# Mutating a minibinder against a DUF4031 protein

The starting design is a 63-residue minibinder whose three helices all rest against its target, a DUF4031 domain-containing protein from Burkholderiaceae. All structures and binding outcomes here come from computation, and none has been measured.

Target sequence: MTVYVDDMYLYPLGEFKTPSGRVMKMSHMVADTREELLAMAKAIGVAKKYLQKSGRHTEHFDICKSYRDKAIKAGAVAITMRQCSAMCVRRRETGSLGVPDETFAERAEGNRAPIDVHQTNPQPDGGSN

Starting design: MSEREERREERRREAEALREQVRRVIREMRGEASPREILDTVEVIYDMFDFDGLLKLLRAAAQ

Backbone model:
């Protein structure tokens, strides 16, 4: 149904140095079902053996930024790390990731590169005086 | 720096980043969420950030 990729790559937590000294920026990829998750992994060229936490509420792939871009082009939905963790908690409780919680999107994006400065409310009306 | 020393330094850096992320999430949830909700969220965060598995993946990709 829907595949999600989080924004871990934007934070120091998502930066991993390879033995060659190259820095890889990594994110999580999750889906409501294993079938959807494996189908996306195959579509973007990620081997099934890298599936993490198979059968658990945190089942995911770790993907680099270039594979994250491919997943989005293939229809994956971008979310924040906080949205991802909340959805995994929901899956533990209900069996489904549910929809991303919008309150976690604005908080994280307001402090990160993808959100520009004009996402605030329009000018508040000063007519109270 | 040897390969082993580089791996240890990278593990320390990732562990510090993870602790900082967890502290931030706990600060955001205190006073609004139950202790159980906070613990469930922290468990998910640690489960998703399996440094050993991710480092093995990155080493395989570098070969």
């Amino acid at each position: 149904m829907t595949v999600y990729v989080d924004d871990m790559y934007l934070y120091p937590l998502g930066e991993f140095k390879t033995p060659s000294g190259r820095v890889m920026k990594m994110s999580h990829m999750v889906a409501d079902t294993r079938e959807e998750l494996l189908a996306m992994a195959k579509a973007i060229g990620v081997a099934k053996k890298y599936l993490q936490k198979s059968g658990r509420h945190t089942e995911h792939f770790d993907i680099c930024k270039s594979y994250r871009d491919k997943a989005i082009k293939a229809g994956a939905v971008a979310i924040t790390m906080r949205q991802c963790s909340a959805m995994c908690v929901r899956r533990r409780e209900t069996g489904s990731l549910g929809v991303p919680d919008e309150t976690f999107a604005e908080r994280a994006e307001g402090n990160r590169a993808p959100i520009d400065v004009h996402q605030t409310n329009p000018q508040p009306d000063g007519g109270s005086n | 720096m040897s390969e082993r020393e580089e791996r240890r330094e990278e593990r320390r850096r990732e562990a510090e980043a993870l602790r900082e992320q967890v502290r931030r999430v706990i600060r955001e949830m205190r006073g609004e969420a139950s202790p159980r909700e906070i613990l469930d969220t922290v468990e998910v965060i640690y489960d998703m950030f399996d440094f050993d598995g991710l480092l093995k993946l990155l080493r395989a990709a570098a070969q």

The binder's first helix lies along target L13 and F16. Its second sets V44 and M48 against a patch around target T58 and C88, while D40, E43 and D47 pair with basic target residues. A loop carrying F49 and F51 leads into the third helix, whose leucines cover target F16, M26 and Y50.

Mutations always refer to the binder. Each mutant is made from, and compared with, the parent sequence, meaning the best design up to that point.

## 1. What do L57K and A62I do in the third helix?

Prediction: The mutant is predicted to bind worse and is set aside. In the parent sequence, L57 rests on target Y50 and D62, and A62 grazes target T18 and P19. Lysine may suit the tyrosine ring less well than leucine does, but the mutant has no reliable modelled placement in which to check this.

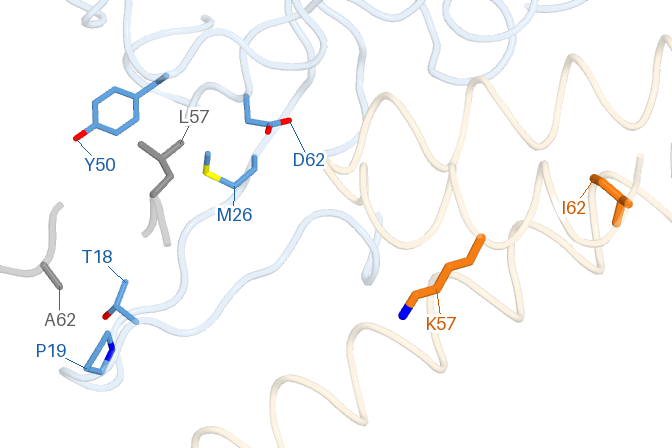
L57K and A62I overlaid on the parent's pose near target T18, P19, Y50 and D62, with old side chains gray, new ones orange and target residues blue. Here and below, any dashes link polar atoms that lie close in one sampled model; the description keeps to bonds found in a majority of the models.

## 2. How do M48Y, L57F and L58S fare together?

Prediction: They bring a large predicted loss, with no dependable binding position. Binder M48 sits among target H28, T58, H60, C84 and C88, where a rigid ring may fit poorly. Serine would also give up much of binder L58's nonpolar contact with target F16, M24 and M26. Neither effect can be separated from that of L57F.

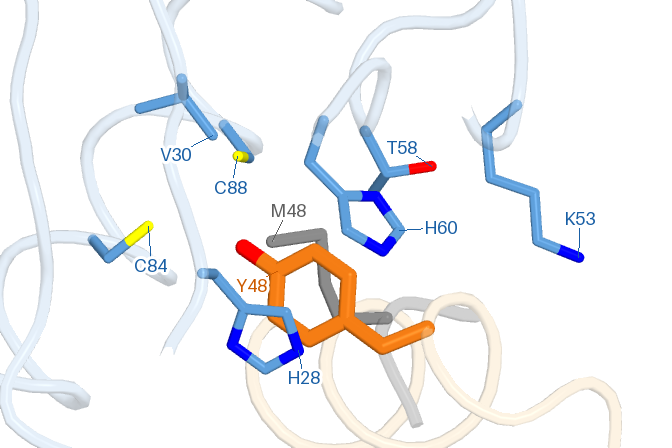
M48Y among target H28, T58, H60, C84 and C88.

## 3. What if the first helix takes R13H, A17M and M29V?

Prediction: This mutant comes out far behind in the prediction. Beforehand, R13 hydrogen-bonds to the backbone of target E15, A17 lies against target L13, and M29 just reaches target R82. Histidine may be too short for that bond, or methionine too large to replace alanine, but the new complex is too uncertain to tell.

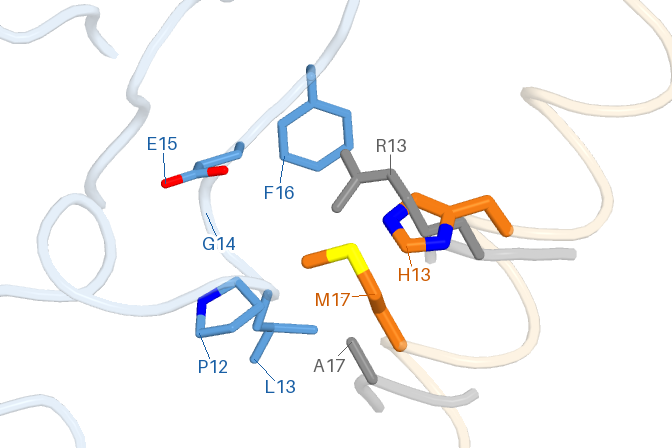
A17M and R13H overlaid on the parent's pose beside target P12, L13, E15 and F16.

## 4. What follows from D47Y, L58Y and A62L?

Prediction: A much weaker binder is expected, and no convincing complex emerges. In the parent's second helix, D47 forms salt bridges with target K53 and R56 and a hydrogen bond with target T58. Tyrosine cannot supply that negative charge, a plausible cause, although the two enlarged side chains in the third helix may contribute.

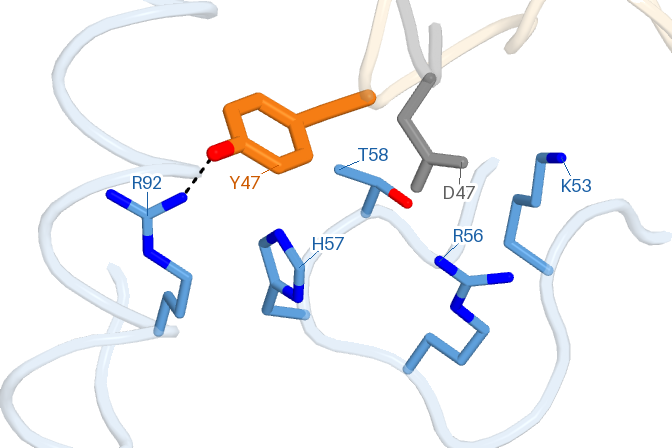
D47Y beside target K53, R56 and T58.

## 5. How does the loop respond to F49N?

Prediction: The result is a large predicted gain, and this mutant becomes the parent sequence. F49 lies against target M8, L13 and H28, whereas the smaller N49 hydrogen-bonds to that histidine. An amide probably suits the polar imidazole better than a bulky phenyl ring does.

The interface also adjusts elsewhere. Binder D50 gains a salt bridge with target K53, and binder A17 reaches target P12. Meanwhile binder L57 leaves target D62, and binder L58 leaves target M24 and M26. The single mutation earns the credit, though it may act partly through these shifts.

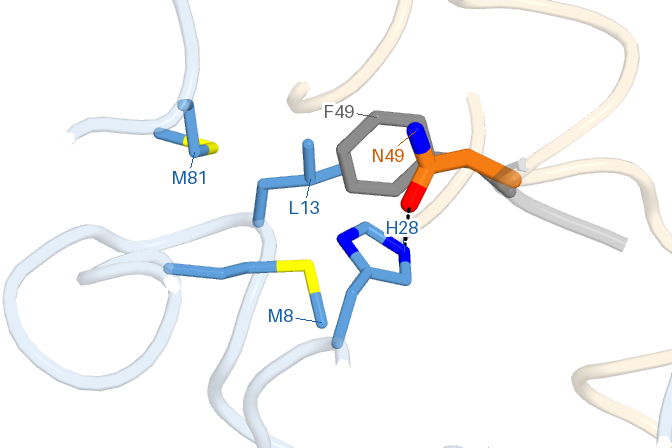
F49N beside target M8, L13, H28 and M81.

## 6. What happens with tyrosines added through T41Y and D50Y?

Prediction: Binding is predicted to be far worse, and the mutant cannot be placed with confidence. D50Y removes the loop charge that pairs with target K53. T41, in the second helix, only skims target R82, S85 and V89, and there may be too little room there for a ring. Either change could be responsible.

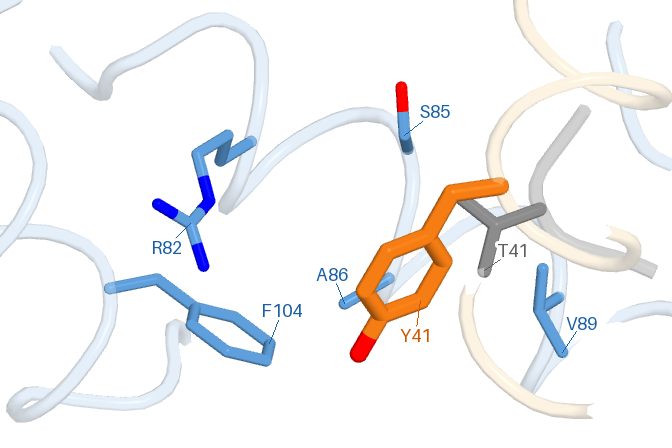
T41Y near target R82, S85 and V89.

## 7. How does the second helix take E43L and V44H?

Prediction: The pair falls far behind in the prediction, leaving the bound arrangement unresolved. Leucine cannot maintain the salt bridge from binder E43 to target R92. Histidine may also be too large or too polar for the spot that V44 occupies among target T58, S85, C88 and V89.

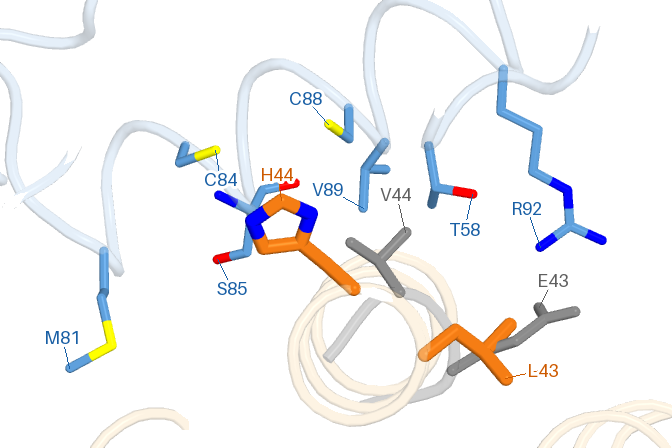
V44H and E43L overlaid on the parent's pose near target T58, S85, C88, V89 and R92.

## 8. What is the effect of E10D, L18K and A61V?

Prediction: The predicted loss is large. The shorter D10 loses E10's contact with target K17, K18 brings a charge to the nonpolar target L13, and V61 stays clear of the target, as A61 does. Binder E14 and A17 also lose contact with target F16 and L13, and binder D40 loses its salt bridge to target R92. A new contact between binder M29 and target R82 apparently cannot offset this loosening.

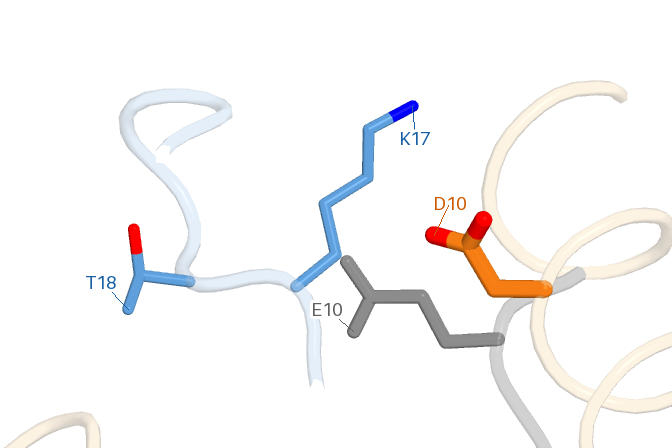
E10D beside target K17 and T18.

## 9. Where do M48L and A60D leave the design?

Prediction: It comes out ahead in the prediction, and both mutations join the parent sequence. Like methionine, L48 nestles among target H28, T58, H60 and C88, but it exchanges target C84 for S85, and its backbone hydrogen bonding extends from target H28 to H60 as well. In the third helix, where A60 makes no lasting contact, D60 rests against target Y50 and hydrogen-bonds to it, a natural pairing for a carboxylate. Binder L58 also regains target M24. Either mutation could account for the improvement.

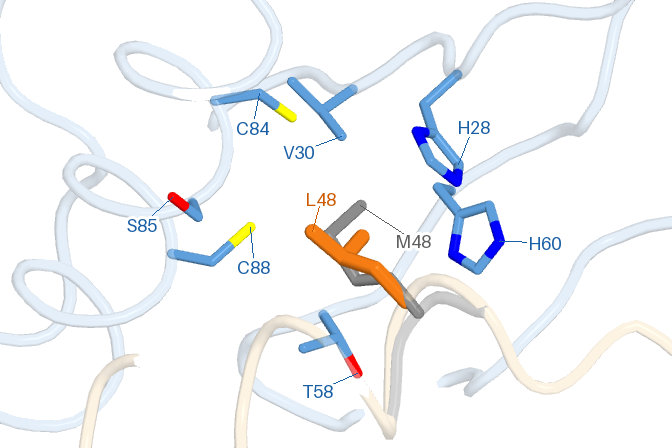
M48L among target H28, T58, H60, C84, S85 and C88.

## 10. Does E6V make a difference?

Prediction: Predicted binding is about the same, so the parent sequence stays. Neither glutamate nor valine at this early position in the first helix holds a contact with the target, which probably explains the indifference.

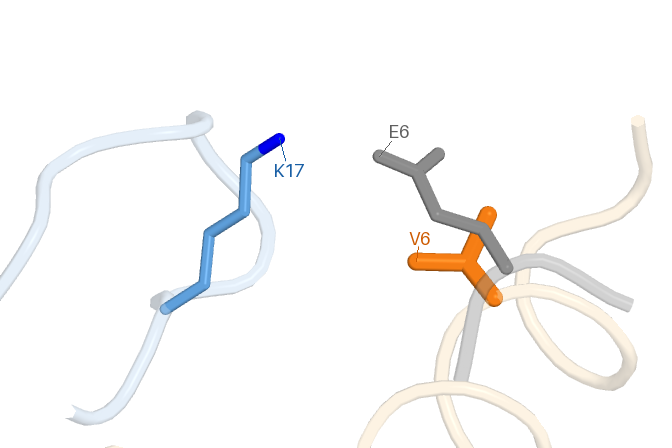
E6V near target K17.

## 11. What comes of combining Q21Y, E43D and A62E?

Prediction: This mutant is expected to be a stronger binder, and all three mutations carry forward. In the first helix, Y21 keeps glutamine's contact with target L13 and extends to target M81, both good partners for an aromatic ring. D43 preserves the salt bridge to target R92. Near the binder's end, E62 trades alanine's contact with target P19 for hydrogen bonds to target T18 and S20, including the serine's backbone.

Binder L18 and F51 both lose touch with target L13. The added packing and hydrogen bonds plausibly outweigh that, but their separate shares are unknown.

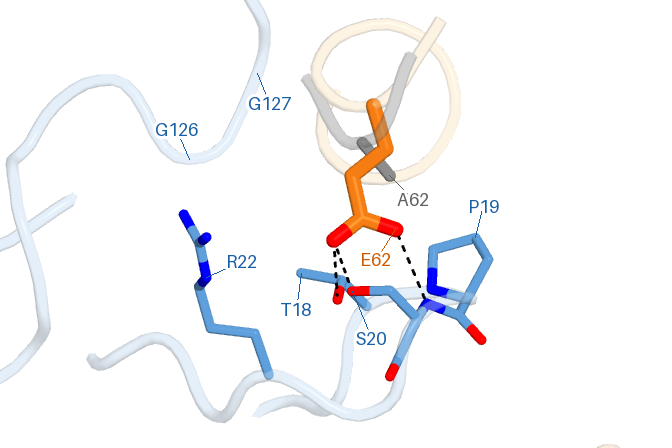
A62E beside target T18, P19, S20 and R22.

## 12. What does trimming a side chain with V44A do?

Prediction: The mutant draws level in the prediction and is not kept. V44 presses against target S85 and V89, while alanine only brushes them, and binder L58 loses contact with target T18. Valine's full bulk therefore seems dispensable here.

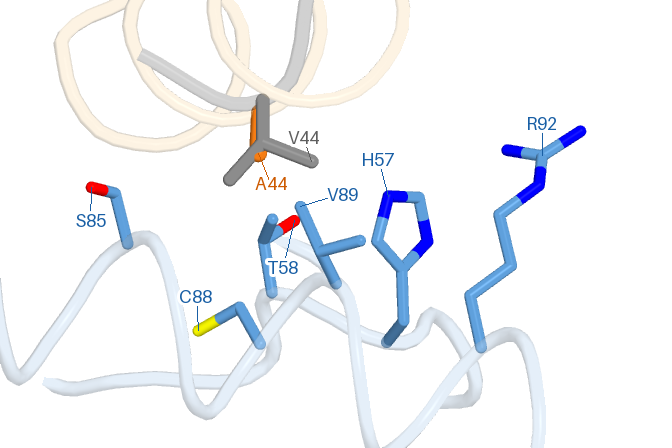
V44A near target T58, S85, C88 and V89.

## 13. How do E14M, Y21F and L57I compare with the parent sequence?

Prediction: Together they are predicted to bind worse. M14 still meets target F16, F21 still meets target L13 and M81, and I57 reaches target M26 and D62 as well as Y50. Elsewhere, binder E10 and I45 gain interactions, while binder F51, L58 and R59 lose target M8, M26 and P19, respectively. This mixed exchange offers no clear explanation.

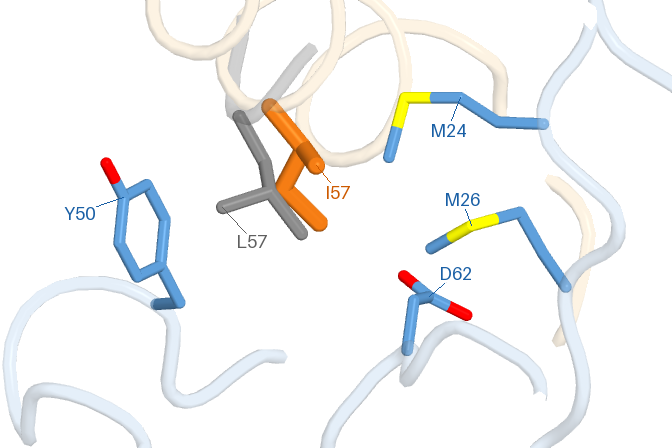
L57I beside target M24, M26, Y50 and D62.

## 14. What if the loop carries F51L?

Prediction: No real change in binding is expected, and F51 stays. Leucine keeps the contact with target F16 but gives up target M8. Binder D50 settles against target K53, while binder L58 loses target T18 and M26. A smaller nonpolar side chain appears sufficient at position 51.

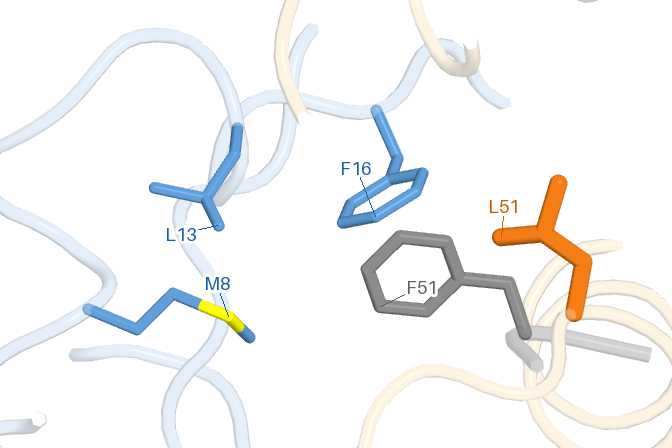
F51L near target M8, L13 and F16.

## 15. Does exchanging basic residues with K56R matter?

Prediction: The mutant is predicted to bind about as well as the parent sequence, which is retained. K56 has no stable partner on the target, whereas arginine reaches from the third helix to hydrogen-bond with the backbone of target K49. Binder L58 loses target T18. The new bond may be worth little because water competes for the same groups.

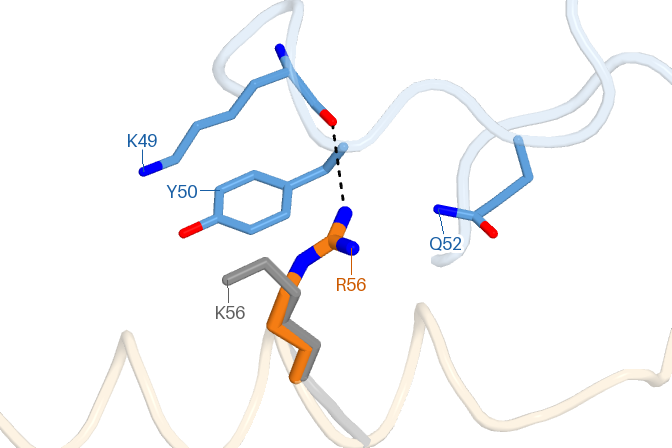
K56R near target K49, Y50 and Q52.

## 16. What results from L48F, L57A and R59L?

Prediction: The mutant is expected to be a far weaker binder. F48 occupies leucine's site, adding target V30 and C84 but losing target S85 and the backbone hydrogen bond to target H28. A57 and L59 keep their respective contacts with target Y50 and P19. Binder D60, however, loses its hydrogen bond to target Y50, and binder L58 loses target M24, although binder E10 gains a bond to the target K17 backbone. Crowding by the ring or thinner packing at position 57 could be at fault, but neither is tested alone.

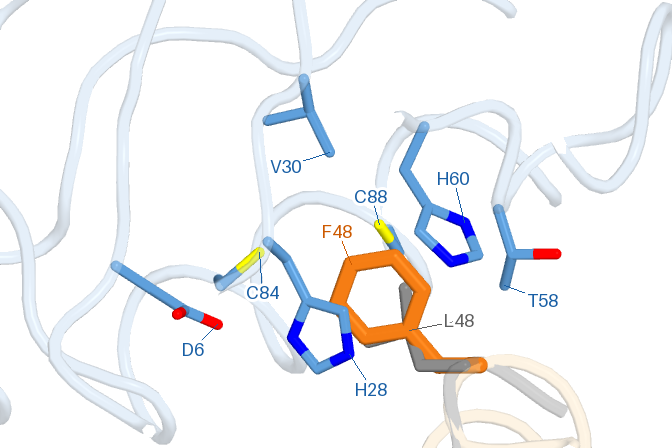
L48F among target H28, V30, T58, H60, C84 and C88.

## 17. What happens when L48M restores methionine?

Prediction: The two designs are about even in the prediction, so L48 remains. Methionine touches target C84 in place of S85 and lacks the backbone hydrogen bond to target H28, suggesting that this bond is not essential. The tie also hints that A60D drives the predicted gain in mutant 9, though the surrounding sequence now differs.

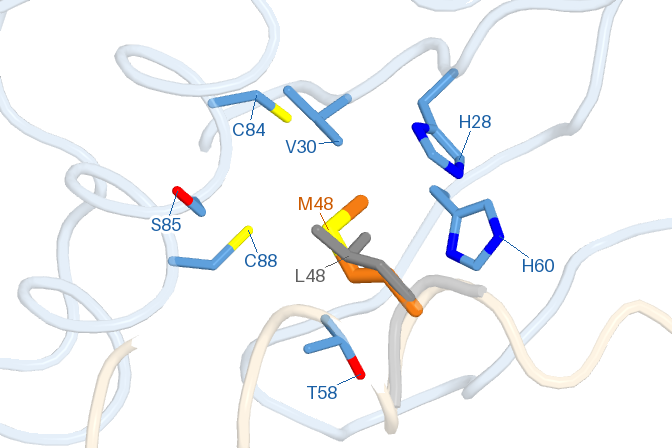
L48M among target H28, T58, H60, C84, S85 and C88.

## 18. How does E6Y affect the design?

Prediction: Expected binding hardly moves, and the mutation is not adopted. Unlike E6, which has no lasting contact, Y6 lies along target K17, T18 and P19. Both it and binder E10 hydrogen-bond to the backbone of target K17. The contacts do not explain why these additions bring no predicted benefit.

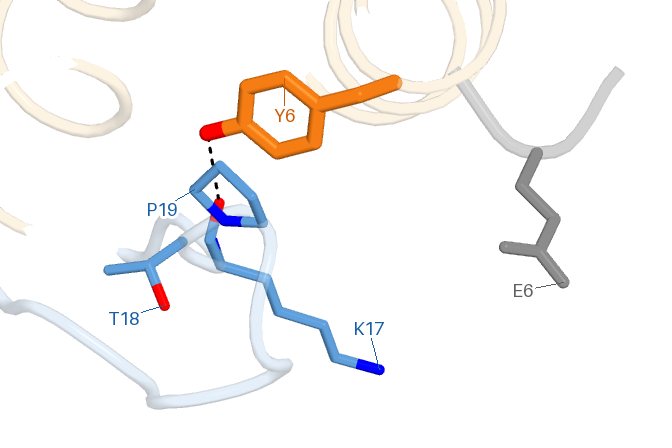
E6Y beside target K17, T18 and P19, with the parent overlaid on the mutant's pose.

## Which design is best overall?

The best is mutant 11, which carries Q21Y, E43D, M48L, F49N, A60D and A62E. It is predicted to bind far better than the starting design, and its interface is modelled with confidence.

Final design: MSEREERREERRREAEALREYVRRVIREMRGEASPREILDTVDVIYDLNDFDGLLKLLRDAEQ

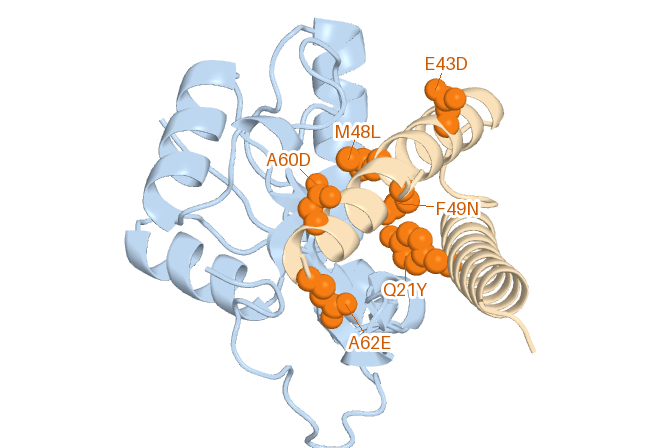
The final complex, with the target pale blue, the binder pale orange and side chains that differ from the start as orange spheres.

## What does this target want from a binder?

The predictions favor moderately sized nonpolar side chains at the center: leucine or methionine at binder position 48, valine or alanine at 44, and phenylalanine or leucine at 51. Binder L54, L57 and L58 cover target F16, M26 and Y50, while binder A17 and Y21 cover target L13. The clearest single preference is at position 49, for a small polar asparagine that hydrogen-bonds to target H28.

Around this center, the favored designs use acidic side chains. Binder D40 and D43 pair with target R92, binder D47 with target K53 and R56, and binder D50 with target K53. Binder D60 hydrogen-bonds to target Y50, and binder E62 to target T18 and S20, though both arrive alongside other mutations.

The predictions argue against aromatic rings at position 48, removing the acids at 43, 47 or 50, and replacing L57 or L58, with the caution that all this evidence comes from combined mutations. Extra contacts from positions 6 and 56 leave predicted binding about where it is, so touching more of the target is not enough by itself.